# Reshaping a minibinder against a PfpI-family protease

Our target is an intracellular protease of the PfpI family from Methanosarcina barkeri, or possibly one domain of it. The site centers on a helix near the end of the chain and the tail that follows, with a loop from early in the sequence alongside.

The target sequence: MLQLVVHDFTTLNTYIELPGHRIPVDVSMSDVKAKDYAGLVVPGGRAPEYIRLYDETIKLVQDFFAAGKPVAVICHGLQLLAAAKVLEGYKVTSYPACAPECRLAGADWQSESVIIDKNLVTAQAWPNYPAWLRAFVELLGASISI

The starting binder, 72 residues long: EFYIKNFKSQKELDKYFNELKKKGTLTKTKDKGVYDLDMKDDDSGKNIRLRLQSFRFKDGTAILTIMLIEAN

Backbone model:
Amino acid sequence: MLQLVVHDFTTLNTYIELPGHRIPVDVSMSDVKAKDYAGLVVPGGRAPEYIRLYDETIKLVQDFFAAGKPVAVICHGLQLLAAAKVLEGYKVTSYPACAPECRLAGADWQSESVIIDKNLVTAQAWPNYPAWLRAFVELLGASISI
Amino acid sequence: EFYIKNFKSQKELDKYFNELKKKGTLTKTKDKGVYDLDMKDDDSGKNIRLRLQSFRFKDGTAILTIMLIEAN
Repeated sequence: MLQLVVHDFTTLNTYIELPGHRIPVDVSMSDVKAKDYAGLVVPGGRAPEYIRLYDETIKLVQDFFAAGKPVAVICHGLQLLAAAKVLEGYKVTSYPACAPECRLAGADWQSESVIIDKNLVTAQAWPNYPAWLRAFVELLGASISI
Repeated sequence: EFYIKNFKSQKELDKYFNELKKKGTLTKTKDKGVYDLDMKDDDSGKNIRLRLQSFRFKDGTAILTIMLIEAN
């Protein structure tokens, strides 16, 4: 069974409620183990700035990289990976303002919209979202199902 | 906001998607496999747009990705 981890580790707005239907968050961060998931998705926004401070979040990221599993990171999400010290030797992109942080973490930062390097897919910003996500799921062995 | 929902099969995803699209107006975007659902969120009273993609894996499992594009 293929599963993805969406890292929004706060209790705020981690799901969308639809009229007459709810899409709840399925698990808490402390219950997430890399061995149970096929890949990791790290959205952007302000959450990475805060969750990078927690050892359990850092450990989770490191476990996905140690397992060689696909990881998709966009925008400010690179802050989490830099803090987890998993970027050494990777070619990446990010929100441009995060480039110095990526370089300090040992990454080869490039000004491209989406970069695929080994298990890692990185993207600069929200407009790159469809191409970024498609690249990630293709690493997982998936195809568009329309 | 961004959401990924896992399904055991494409059939389960299709069942969920068919119920979801009844809540508004579904439109194909210029990007292949990317759809917008325009609907009204009864809880907030706002008009929202959800950007949807779906993918099928070789083992038969599937995922639906949901991104909130705007709310008014």

Every structure and every effect on binding that we will see is computed, and none is measured.

At the start, the binder's fourth strand lies along the target's tail, S143 to I146. From that strand, F55 reaches target L133, R134 and V137, while the binder's fifth strand faces target W126, Y129 and L133. Each variant is built on the running best and compared with it. Replacements are always in the binder, and the residues they touch belong to the target.

## Y35M, I66V and M67L

We begin with three replacements. Y35 rests on target I146, M67 lies against W126 and Y129, and I66 has no lasting contact. Predicted binding is about the same, so we keep the starting design. The variant has no reliable placement on the target, which leaves us no contacts to interpret.

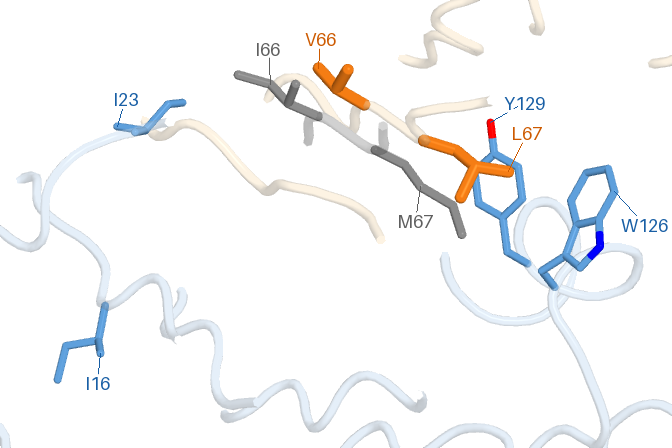
M67L and I66V near target I16, I23, W126 and Y129, with old side chains gray, new ones orange and target residues blue. The close-ups each come from a single predicted structure, whose polar contacts are dashed; the description keeps to bonds found in a majority of the models.

## S54G

S54, in the fourth strand, pairs backbone to backbone with target S145 and makes further hydrogen bonds to S145 and the I146 backbone. With glycine here, the variant comes out far ahead in the prediction and becomes the running best.

G54 keeps the pairing, while binder Q10 gains a hydrogen bond to the S145 backbone and binder Y35 gains one to the I146 backbone. Removing the side chain probably lets the tail settle among these other partners.

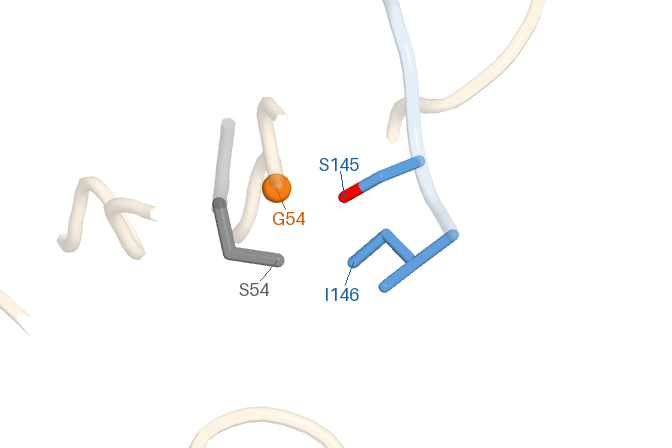
S54G beside target S145 and I146.

## N6P

N6, in the first strand, only grazes target L2. Proline makes no appreciable difference to predicted binding and is not kept. P6 rests against target L12, the binder shifts, and its T61 loses contact with target M1. The gain and loss may simply cancel.

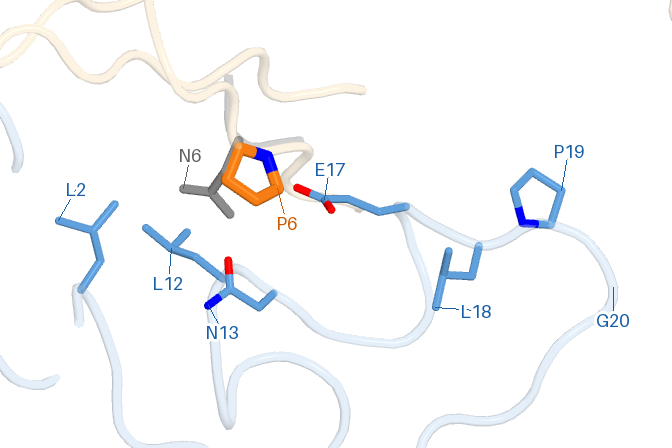
N6P among target L2, L12, E17 and P19.

## F55L, R56S and M67E

F55 sits against target R134, V137, S143 and I144, R56 pairs with the S143 backbone, and M67 covers W126 and Y129. Predicted binding is much weaker after these replacements, and no dependable pose emerges. Shrinking a well-packed ring could be costly, as could putting a charge against aromatic residues, but we cannot separate the causes.

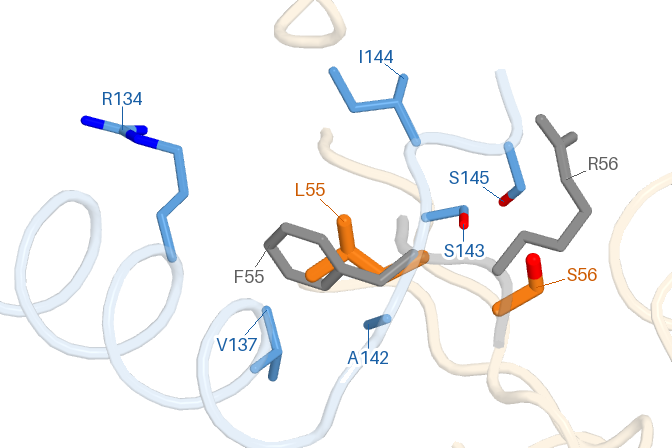
F55L and R56S near target R134, V137 and S143 to S145.

## D31E

D31 is a loop residue without a steady partner on the target. Lengthening it to glutamate leaves the prediction essentially level, and we set the variant aside. The pose shifts and E31 brushes target P130 and A131, apparently too lightly to matter.

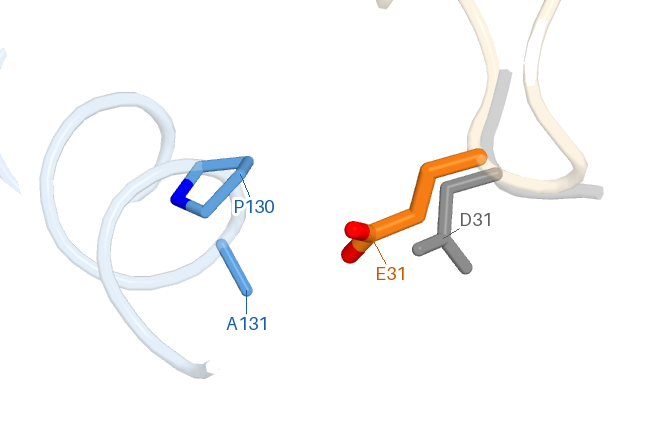
D31E near target P130 and A131.

## F55Q

Here only F55 changes, the ring between the target's helix, at R134 and V137, and its tail, at S143 and I144. Glutamine is expected to hurt badly, and the binder no longer has a well-defined position. A flexible polar side chain is probably a poor substitute for a flat hydrophobic ring next to valine and isoleucine.

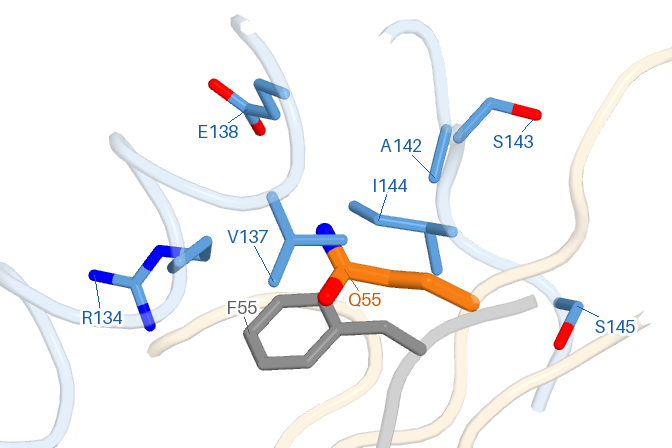
F55Q with target R134, V137, S143 and I144.

## F17Y, R56Y and M67W

F17, in the binder's first helix, leans on target I146. R56 pairs with S143, and M67 contacts W126 and Y129. The variant comes out behind in the prediction.

W67 keeps the same partners, but Y17 hardly reaches I146, and Y56 now pairs with I144 and touches I146. The shifted binder gains contacts with target P19 and V137, yet loses the hydrogen bonds from its Q10 and Y35 to the tail. That altered grip may explain the setback.

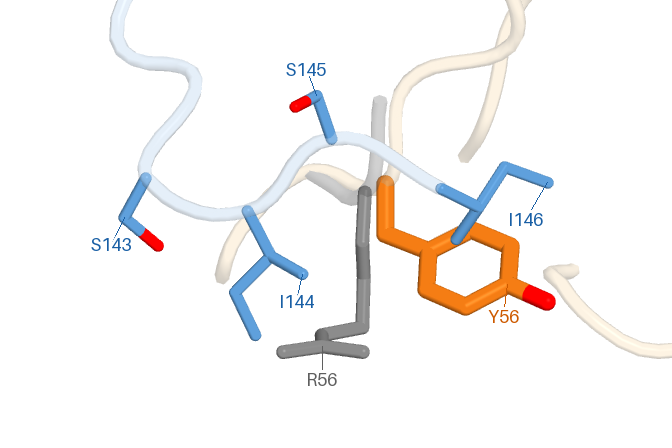
R56Y along target S143 to I146.

## I4Y, Y35L and F55M

I4 has no consistent contact at this stage. Y35 touches target I146 and hydrogen-bonds to its backbone, and F55 bridges helix and tail. Together, the replacements make predicted binding far weaker, with no trustworthy pose. Leucine lacks the tyrosine hydroxyl and methionine lacks the phenylalanine ring, but none of the three changes can be blamed individually.

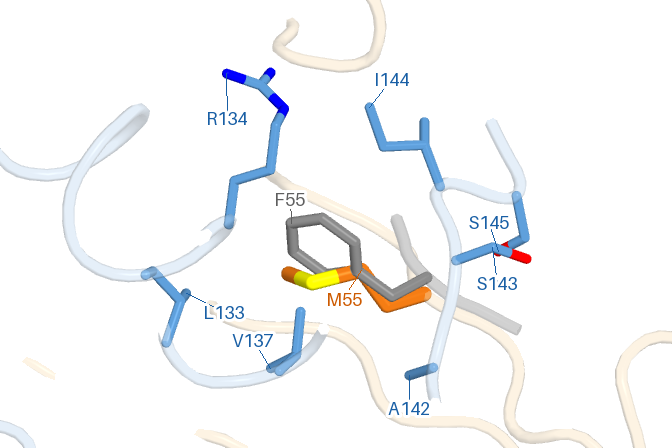
F55M among target L133, R134, V137 and I144.

## E1D, Y3A and K32A

E1 has no regular partner, Y3 lies on target R22, and K32 lies on I144. The prediction barely moves, and the running best stands. D1 remains unengaged, A3 skims target Y15 and E17, and A32 skims R134 and I144. The contacts of the two long side chains therefore seem dispensable.

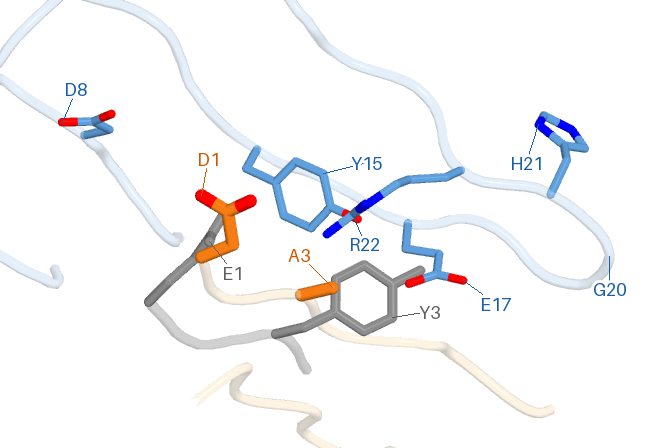
Y3A and E1D near target Y15, E17 and R22.

## D14S and F55Y

D14 just reaches target I146, while F55 occupies its place by R134, V137, S143 and I144. This pair is expected to hurt.

S14 has no steady contact, and Y55 keeps the ring's partners and adds A142. The pose shifts, however, and despite new packing on target P130 and L133, binder Q10 and Q53 lose hydrogen bonds to the S145 and P130 backbones. The added hydroxyl may fit awkwardly, although D14S could also contribute.

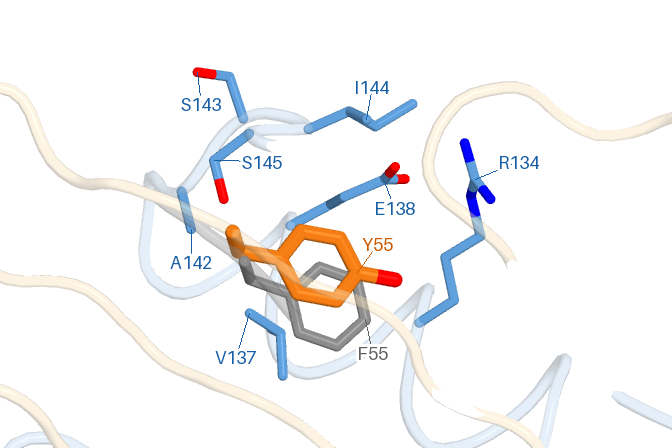
F55Y with target R134, V137, A142 and I144.

## D31E and R56Q

D31 lacks a stable contact, and R56 pairs with target S143 through its backbone. Predicted binding is stronger with this pair, and both replacements enter the running best.

E31 again brushes target P130 and A131, and Q56 preserves the pairing. Since D31E alone changed little, the comparison points to R56Q, by itself or together with E31. Less positive charge might suit this surface, but the contacts do not explain the gain.

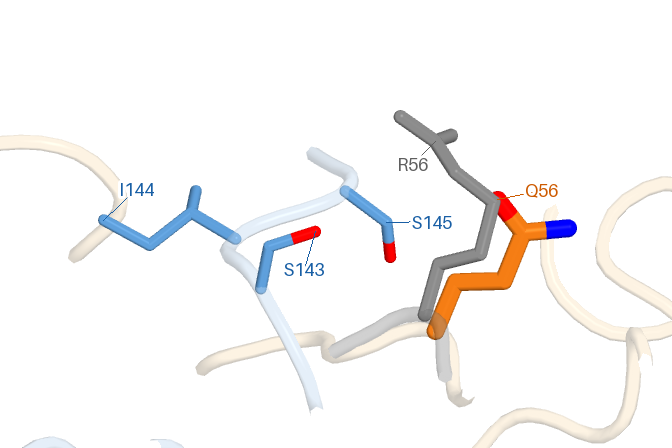
R56Q beside target S143, I144 and S145.

## K5F

K5, in the first strand, makes no persistent contact. Phenylalanine is expected neither to help nor to hurt, and is not adopted. F5 finds no partner either, and binder I4 loses contact with target L4. A hydrophobic ring presumably offers little without a surface to cover.

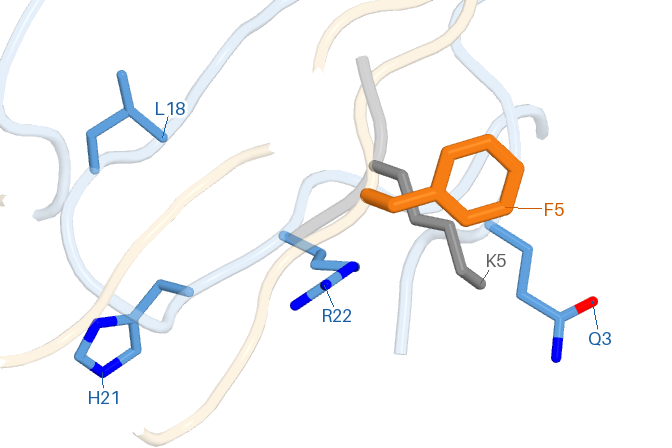
K5F near target Q3, L18, H21 and R22.

## Q10F and K32I

Q10 hydrogen-bonds to target S145, including its backbone, and K32 rests on I144. The variant falls far behind in the prediction.

F10 lies against S145 and I146, and I32 makes a backbone hydrogen bond to R134. The binder shifts, and its G54 loses one hydrogen bond to S145. Phenylalanine cannot replace glutamine's polar bonds, which is a plausible cause, though K32I is not ruled out.

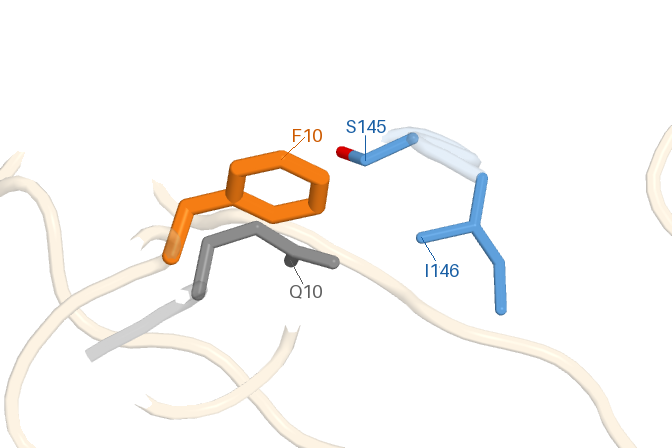
Q10F beside target S145 and I146.

## Y3R, K5F and T65S

Neither Y3 nor K5 has a steady contact in the running best, and T65, in the fifth strand, touches target L133. These replacements are expected to help, and we carry all three forward.

S65 hydrogen-bonds to target Y129, F5 grazes L18, and R3 has no fixed partner. Binder F2 gains contact with target W126, while binder I4 leaves target L4 and V6. The new hydrogen bond is an attractive explanation, and K5F alone did little, but the effects of Y3R and T65S remain entangled.

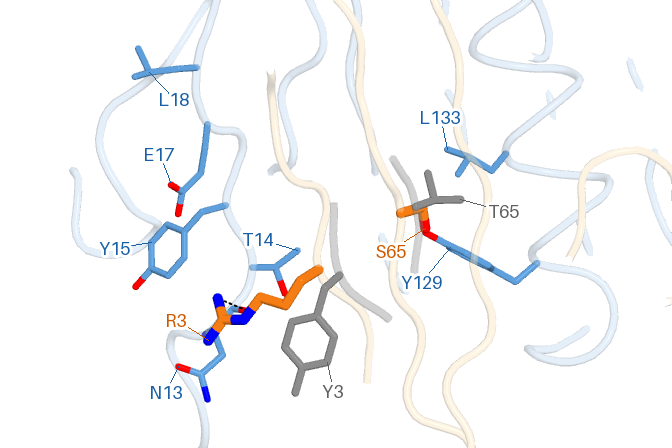
Y3R and T65S with target Y15, E17, Y129 and L133.

## D14T and F57M

D14 is at the fringe of target I146, and F57 covers L140 and A142. Here predicted binding is weaker. T14 has no steady contact, while M57 keeps both partners and adds L2. Even with further contacts gained elsewhere, the flexible chain may fit less well than the ring, though D14T could be responsible.

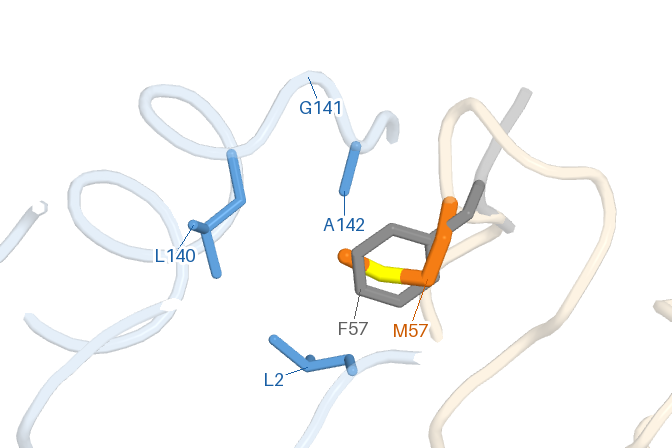
F57M among target L2, L140, G141 and A142.

## N6P, S9T and K58P

N6 now touches target E17 and hydrogen-bonds to its backbone. S9 has no stable partner, and K58 lightly meets G141. The result is roughly a tie in the prediction, so nothing is retained. P6 contacts target L12, P58 settles on G141, and T9 stays unengaged. New packing may offset the lost hydrogen bond.

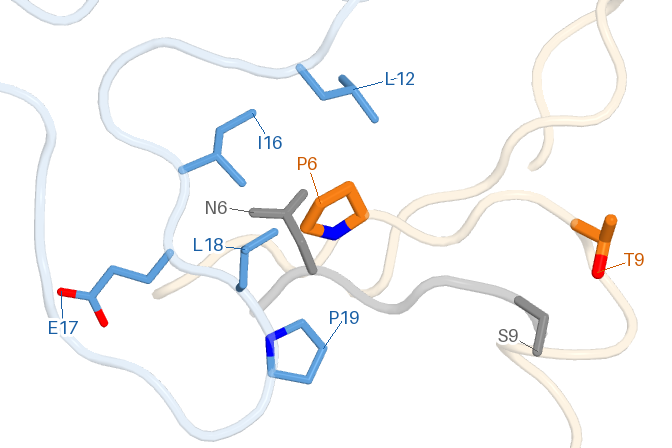
N6P and S9T near target L12, E17 and P19.

## K8R and G33L

Both positions lie in loops. K8 has no lasting contact, and G33 sits just within reach of target I144 and I146. The prediction puts this variant far behind, without a convincing pose. Leucine might crowd the tail or disturb a turn that needs glycine. That seems likelier than harm from the conservative K8R, but neither is tested alone.

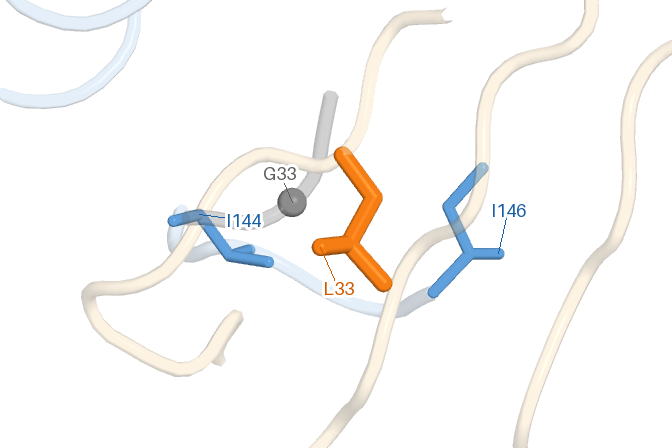
G33L near target I144 and I146, with the variant laid onto the earlier design's pose.

## N6P

We try proline alone in the current background, where N6 contacts target E17 and bonds to its backbone. Predicted binding is practically unchanged, and asparagine stays. P6 rests on target P19, while binder K32 comes near the like-charged target R134. The bond to E17 appears not to be essential.

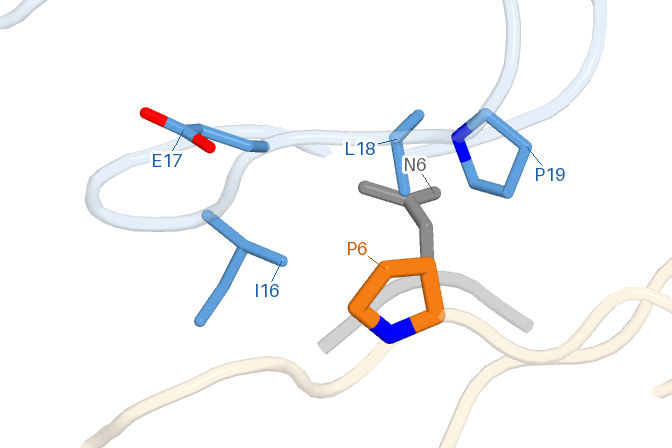
N6P beside target I16, E17, L18 and P19.

## F2L, F5Y and F57V

F2 lies against target W126 and Y129, F5 grazes L18, and F57 covers L140 and A142. Replacing all three is expected to hurt greatly.

Binder L2 keeps only Y129, Y5 has no steady contact, and V57 barely reaches its neighbors. New backbone hydrogen bonds to target G141 and S145 do not compensate. Thinner hydrophobic packing at positions 2 and 57 is the likely reason, with each one's share unknown.

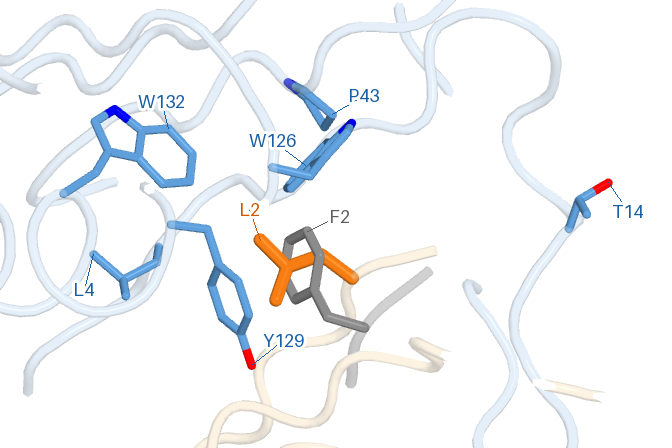
F2L near target L4, W126, Y129 and W132.

## What the target asks of a binder

The overall best carries Y3R, K5F, D31E, S54G, R56Q and T65S. Its modelled interface is confident, and its predicted binding is much stronger than at the start.

The final sequence: EFRIFNFKSQKELDKYFNELKKKGTLTKTKEKGVYDLDMKDDDSGKNIRLRLQGFQFKDGTAILSIMLIEAN

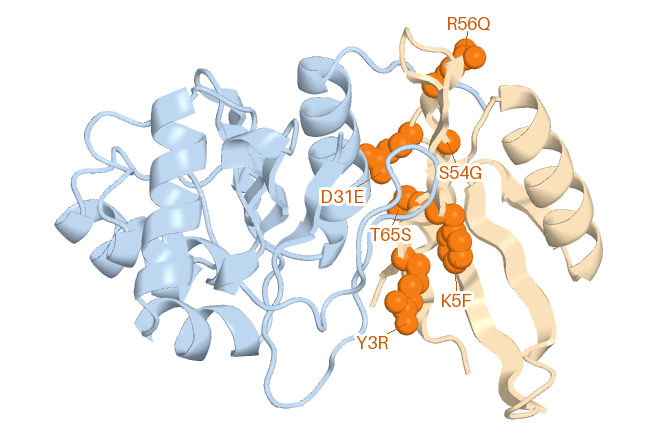
The final complex, with the target pale blue, the binder pale orange and side chains that differ from the start as orange spheres.

The predictions favor a binder strand paired with the target's tail at S143 and S145. Glycine at binder position 54 is the clearest single gain, and glutamine at 56 is favored over arginine, at least alongside E31. Binder Q10 and Y35 supply polar groups that fasten target S145 and I146.

Beside that pairing, the predictions favor phenylalanine at 55, between the target's helix and tail. Every variant replacing it comes out behind. With less direct evidence, they also favor rings at 57, against target L140 and A142, and at 2, against W126 and Y129, plus a small hydroxyl-bearing residue at 65 near Y129. Binder positions 1, 3, 5, 6 and 31 appear more tolerant.

Above all, the predictions argue against a flexible polar side chain at 55. They also suggest avoiding bulk at 33, smaller side chains at 2 and 57, and any exchange of the hydrogen bonds to the tail for hydrophobic contact alone.